The target is the DNA protection during starvation protein from Alphaproteobacteria: MAVALKGLTDNARKTSISELNARLADSIALALAVKQAHWNVKGRNFIAVHELFDALHNNLRADIDIFAERVQQLDGVAVGTAEKVAQGSTLKEYPTDLTKAEDHIRALCERYRDHGEKLRAAIDATDEAGDADTVDIFTAASRSVDKDLWFMESHLE

The starting design is a helical minibinder of 72 residues: GLTVEEMYRIMIAYMMEKMSLKMDAEYEGDYELAEELKEEMLEVIEEFREWAKENNAEDLLYWIDFYERLLQ

Folding the sequences together gives this model.
């Protein structure tokens, strides 16, 4: 209640809510893309990649909850309905006709790179606005996405 | 007992968690912790290997070897 909000201008609060909801929409869309890959991956080695995708999904779910909860702490409305995610996400549409593990991993990596770039932009925007706690949230998410991207890319060798 | 699918799930979850902790330790300069995590992972990898051999899980052995190489 009296914690972080007293240190924020109205502009900083509104900026953070906007950036958090934008990255929330992207994170939800990406989590669905990971589940699409999880359900549809085929091949001799699909079980290991199947479990990899589920572990990636769990990490995105953690970020989703953190973003939404920060919006609430800022007295905003977290927006994550399917219709609003479809309207608001900036990620390229995930193809629904892939089967090979390599194809899924490459498609996910492309979207993870884009998401990471957007998280870094959100860091810059919230830093300029003066919300250090939201900067910290996006920094942690950016590091998580980079580690997961590296781990996925390792499976292409 | 455990199925091969359950073992894949356990192994992947374990490796992702421990690799992430090792990367964090390296980023923070705690190389002693990073080495301890590597040694733990190598020991646990041998437990996965023993299970895989007992259950004739050739595809799992492939992934166990993959993760061992990734640790090197």

The site consists mainly of two helical stretches of the target. One carries Ile47, Ala48, Glu51, Leu52 and Ala55, and the other runs from the charged Arg143, Lys147 and Asp148 to Trp150, Phe151, Ser154 and His155. The binder meets them with its first and third helices. All the structures and binding effects described here come from a predictive model, and none from a laboratory measurement.

What happens with Y62F+L70F, on the binder's third helix? Tyr62 has no lasting contact with the target, while Leu70 rests against the target's Trp150, Phe151 and Ser154. The variant underperforms the starting design in silico, and the model cannot place it reliably. A phenyl ring may be too bulky at position 70, though the loss of the hydroxyl at 62 could also matter.

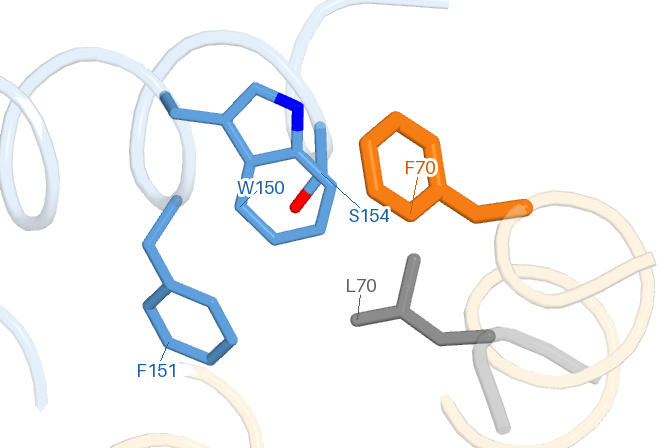
L70F is shown with the old side chain in gray, the new one in orange, and target Trp150, Phe151 and Ser154 in blue. Here and below, any dashes link polar atoms that lie close in one sampled model; the text follows the consensus of the predictions, so the two can differ.

How about I12K, which puts a positive charge on the first helix, where Ile12 touches target Glu51 and Leu52? It ranks far worse, with no dependable binding geometry. A nearby glutamate does not guarantee a salt bridge, and lysine probably gives up nonpolar packing while partly burying its charge.

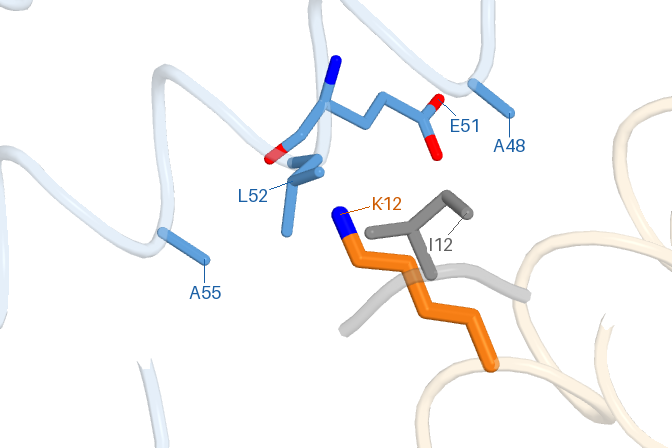
I12K is shown beside target Ala48, Glu51, Leu52 and Ala55.

What does M16L+S20K do, given that Met16 lies against target Ala55 and Phe151, and Ser20 hydrogen-bonds to target Lys147? The pair is expected to hurt, and its contacts are uncertain. Branched leucine may fit less well than flexible methionine, or the new lysine may be repelled by Lys147.

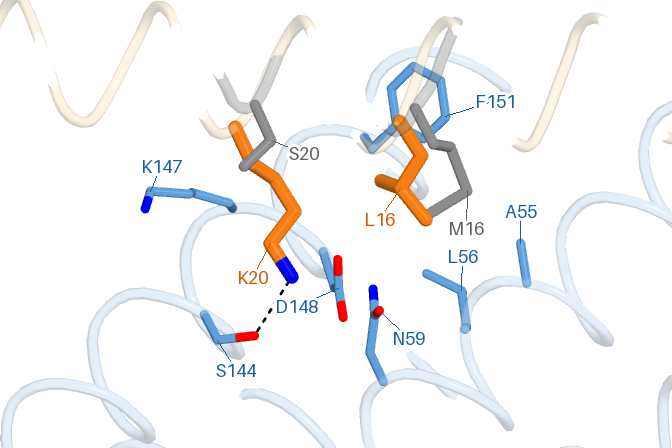
M16L+S20K appears with target residues including Ala55, Lys147 and Phe151.

Would R69K+L70N help or hurt? Binder Arg69 has no regular partner on the target, whereas Leu70 meets the target's Trp150, Phe151 and Ser154. This variant comes out behind in the prediction, without a settled placement. The likelier cause is the polar asparagine facing aromatic rings, although the mutations are not separated.

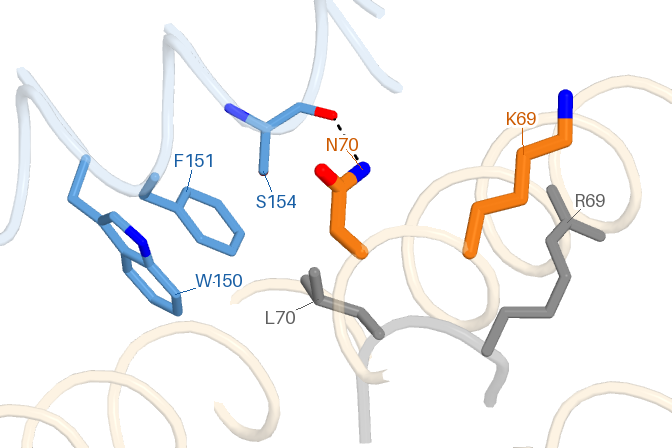
R69K+L70N is drawn with target Trp150, Phe151 and Ser154.

Binder Asp24 forms salt bridges with target Arg143 and Lys147, and binder Asp59 only grazes target Arg44 and Asn45, so what follows from D24G+D59E? The variant ranks far worse and yields no trustworthy complex. Glycine removes the acidic group and tends to destabilize helices, which plausibly matters more than the conservative swap at 59.

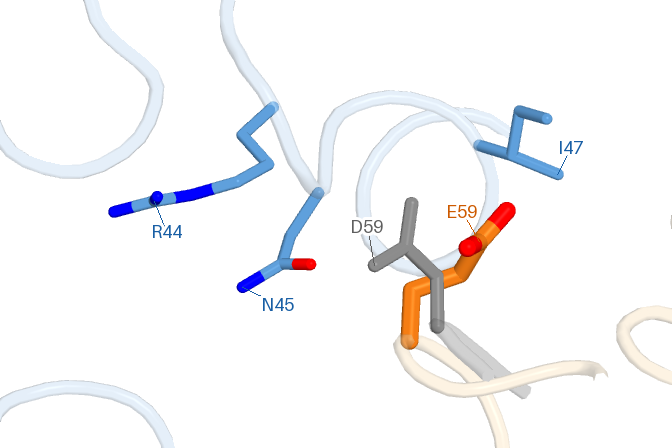
D59E is shown near target Arg44, Asn45 and Ile47.

And M16V+D59Y, which replaces the methionine on target Ala55 and Phe151 along with that same peripheral aspartate? It underperforms badly in silico, leaving the new contacts unresolved. Valine may be too short to reach where methionine does, but the tyrosine could share the blame.

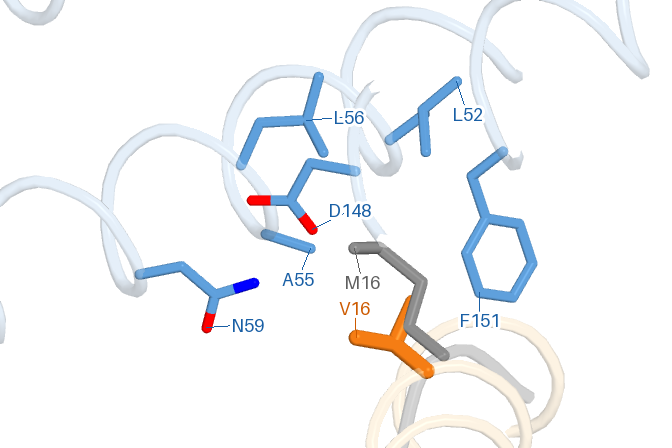
M16V appears among target residues including Leu52, Ala55 and Phe151.

How does I12H fare, with an imidazole ring replacing the isoleucine next to target Glu51 and Leu52? It ranks worse, and the model is unsure how it sits. Together with the lysine result, this suggests that the spot prefers a compact, nonpolar side chain.

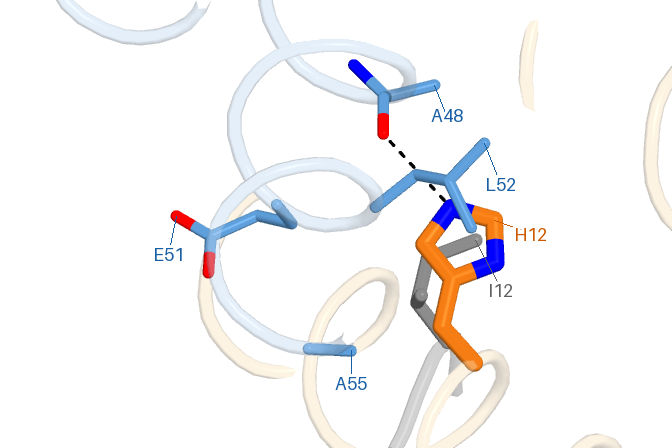
I12H is drawn with target Ala48, Glu51, Leu52 and Ala55.

What if M16Q+L70Q substitutes amides for two binder side chains that both touch target Phe151? The variant falls far behind in the prediction, with no reliable arrangement to inspect. Glutamine is about as long as methionine, so polarity is a reasonable suspect, at either position or both. The starting design is still the best design so far.

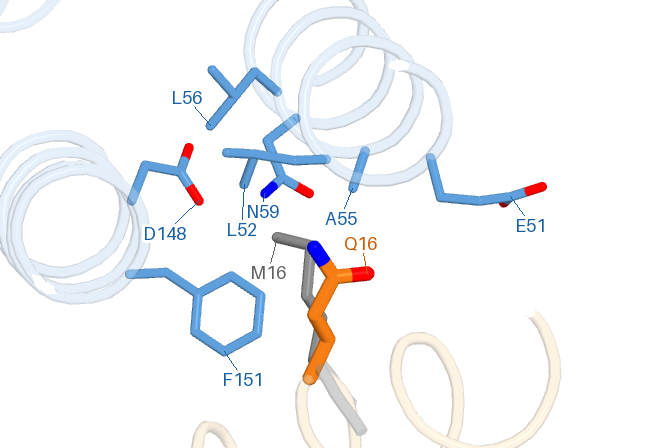
M16Q is shown with target residues including Ala55, Leu56 and Phe151.

What comes of F66H, where the binder's Phe66 leans on target Ser154 and His155? It outperforms the starting design by a wide margin in silico. His66 hydrogen-bonds to the backbone of Ser154, and this polar spot near the end of the target helix seems better served by a ring that can make such a bond. F66H is carried forward in the best design so far.

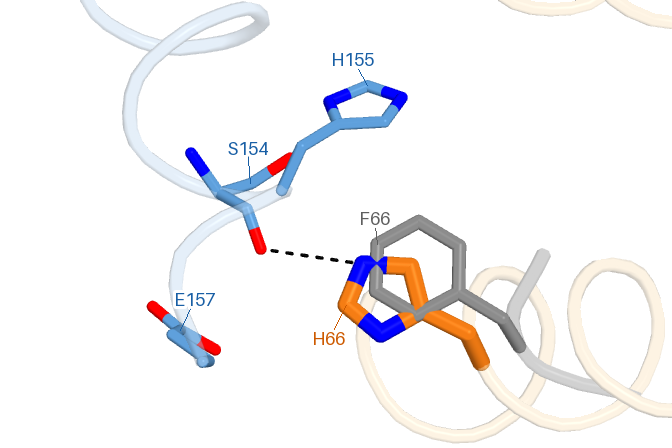
F66H appears beside target Ser154, His155 and Glu157.

With binder Met16 now touching target Ala55, Leu56 and Phe151, what does M16Y bring? It is expected to hurt greatly. Tyr16 hydrogen-bonds to target Asn59 and Asp148 and lies against Asp148 and Phe151, so the contacts alone hardly explain the result. Perhaps the new bonds cannot repay the cost of fitting a rigid ring and losing contact with Ala55 and Leu56.

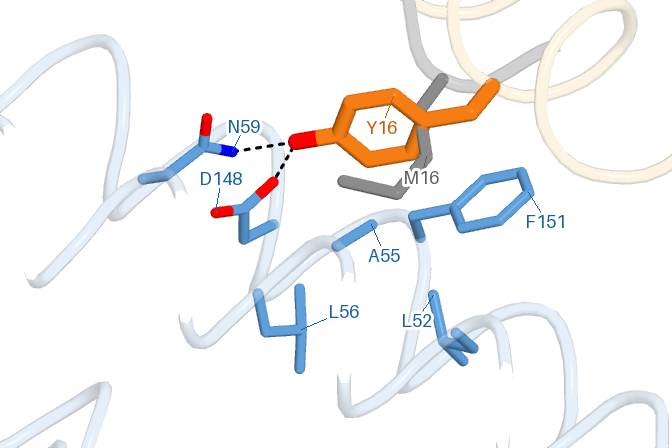
M16Y is drawn with target residues including Asn59, Asp148 and Phe151.

How does R9V+I12V compare, when binder Arg9 and Ile12 both touch target Glu51 and the arginine also forms a salt bridge with it? The variant ranks worse than the best design so far. Val9 still touches Glu51, and Val12 contacts target Ala48, Glu51 and Leu52. The missing salt bridge is the most plausible cost.

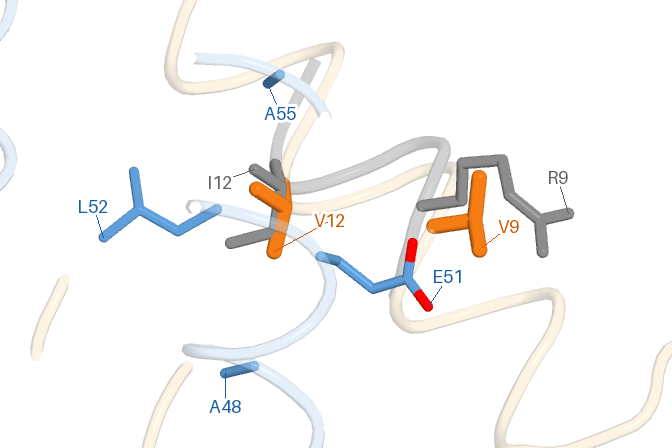
R9V+I12V is shown with target Ala48, Glu51, Leu52 and Ala55.

Does Y27F matter, taking the hydroxyl off a binder tyrosine that lies against target Arg143? The prediction comes out about level, and the mutation is not kept. Phe27 makes the same contact, which suggests that the ring does the work here.

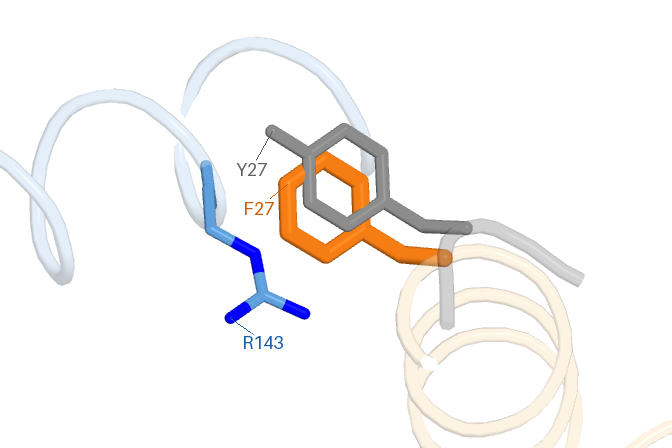
Y27F appears next to target Arg143.

What about L70E, at a leucine that now rests on target Trp150 and Ser154? It comes out far behind in the prediction. Glu70 stays by Ser154 but loses Trp150, presumably because a carboxylate is a poor partner for an aromatic face. This agrees with the earlier variants that put polar residues here.

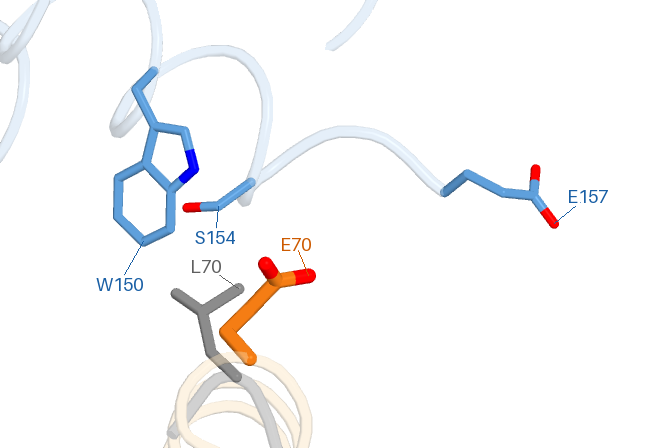
L70E is drawn with target Trp150, Ser154 and Glu157.

Where does I12Y land, exchanging the isoleucine beside target Glu51 for a phenol ring? It ranks far worse, and no clear binding mode emerges. Tyrosine is probably too large for the space between the helices.

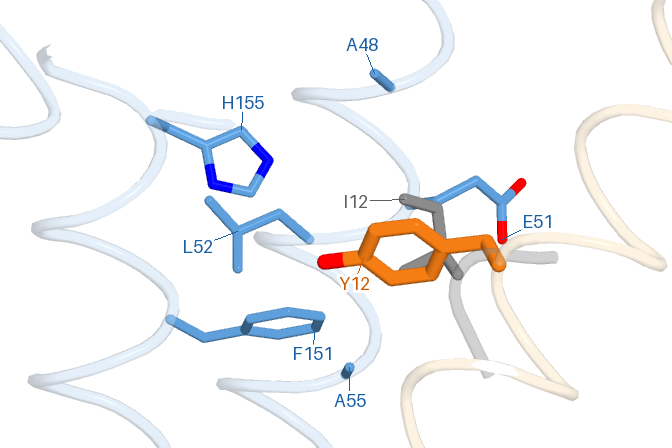
I12Y is shown among target residues including Ala48, Glu51 and Leu52.

What is the effect of Y8M+Y67H? Binder Tyr8 covers target Ile47 and Ala48, while binder Tyr67 touches target Phe151 and His155 and hydrogen-bonds to the latter. The variant underperforms severely in silico. Met8 keeps only Ala48 and His67 scarcely reaches His155, although binder Met16 gains contact with target Leu52. Both replacements seem to cover too little surface, but their shares of the loss are unknown.

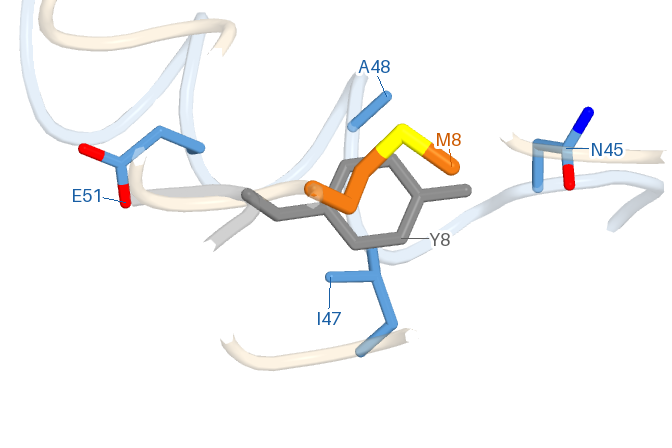
Y8M appears with target Asn45, Ile47, Ala48 and Glu51.

Binder Met23 lies along target Lys147 and Trp150, so how does M23Y do? It is expected to hurt. Tyr23 touches the same residues, and the contacts offer no explanation for the difference.

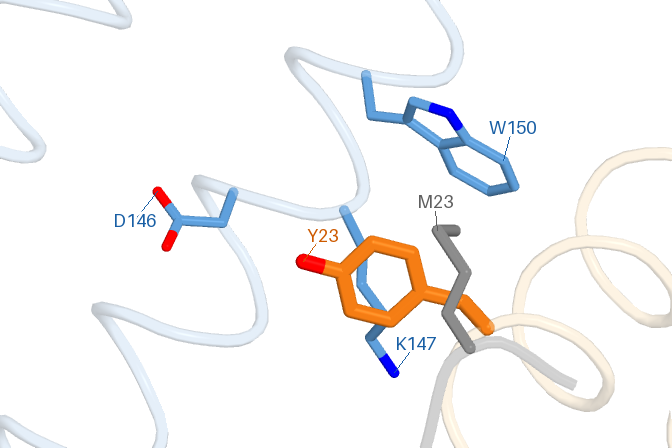
M23Y is drawn beside target Asp146, Lys147 and Trp150.

What happens with I12V+S20R, where Ile12 touches target Glu51, and Ser20 touches and hydrogen-bonds to target Lys147? The variant comes out ahead in the prediction, so both mutations join F66H in the best design so far. Val12 contacts target Ala48, Glu51 and Leu52. Arg20 forms a salt bridge with target Asp148 and hydrogen-bonds to the side chain and backbone of target Ser144, while lying against the like-charged Lys147. Elsewhere, binder Trp63 gains a hydrogen bond to the backbone of target Asn45.

Arginine's reach and its ability to donate several hydrogen bonds may outweigh the repulsion, which lysine may not have managed in M16L+S20K. Since I12V also appeared in a variant that ranked worse, it is tempting to credit S20R, but neither mutation is tested alone.

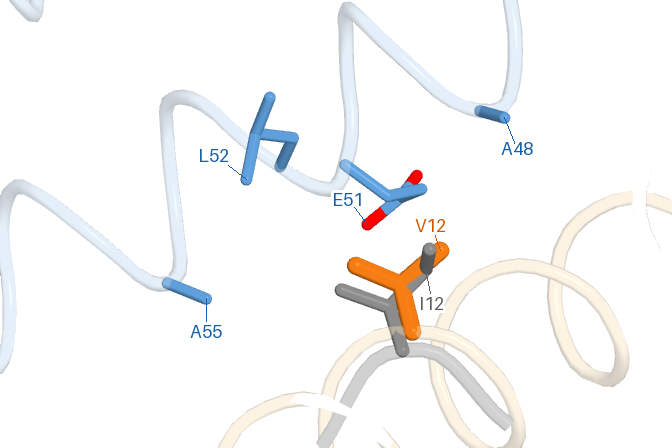
I12V is shown with target Ala48, Glu51, Leu52 and Ala55.

How does M16Y behave in this new setting, where Met16 still meets target Ala55, Leu56 and Phe151? Again it ranks far worse. Tyr16 keeps those partners, adds target Leu52 and Asp148, and hydrogen-bonds to target Asn59 and Asp148. Other contacts shift along the helix: binder Tyr8 trades target Ile47 for Asn45, and binder Val12 trades target Glu51 for Phe151. Lost packing at position 16 therefore cannot explain both tyrosine results, and the bulk of the ring or the burial of its hydroxyl is a likelier common cause.

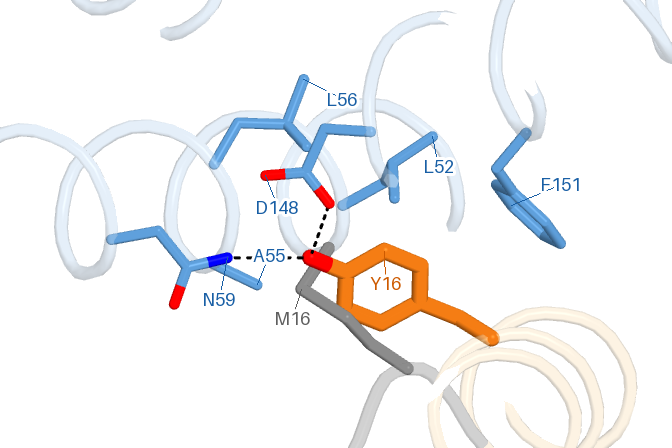
M16Y appears with target Leu52, Ala55, Leu56, Asn59, Asp148 and Phe151.

The best design overall carries I12V+S20R+F66H, ranks far better than the start, and has a confidently predicted interface: GLTVEEMYRIMVAYMMEKMRLKMDAEYEGDYELAEELKEEMLEVIEEFREWAKENNAEDLLYWIDHYERLLQ

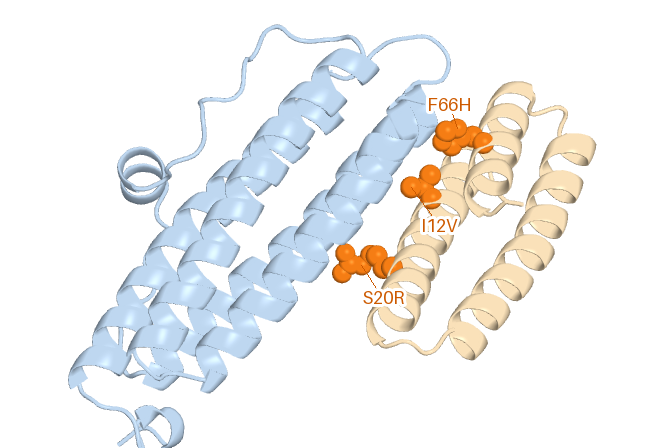
The final complex is shown with the target in pale blue, the binder in pale orange, and the side chains changed by I12V+S20R+F66H as orange spheres.

What, then, does this target want from a binder? On the first helix, the predictions favor a compact nonpolar residue at position 12, valine or isoleucine, and a flexible methionine at 16 against target Ala55, Leu56 and Phe151. Around that core they favor complementary charges, with binder Arg9 facing target Glu51, Arg20 facing target Asp148, and Asp24 facing target Arg143 and Lys147, although this evidence comes from paired mutations. Methionine is preferred to tyrosine at 23, while tyrosine and phenylalanine serve about equally at 27.

On the third helix, the predictions favor histidine at 66, bonded to the backbone of target Ser154, and leucine at 70. The best design also keeps Tyr8 and Tyr67, whose joint replacement is costly, and Trp63, which is never varied. The changes to avoid are large or polar residues at 12, tyrosine at 16, an acid at 70 and, less certainly, the removal of salt bridges. On this surface, extra contacts appear to improve predicted binding only when the side chain making them also fits.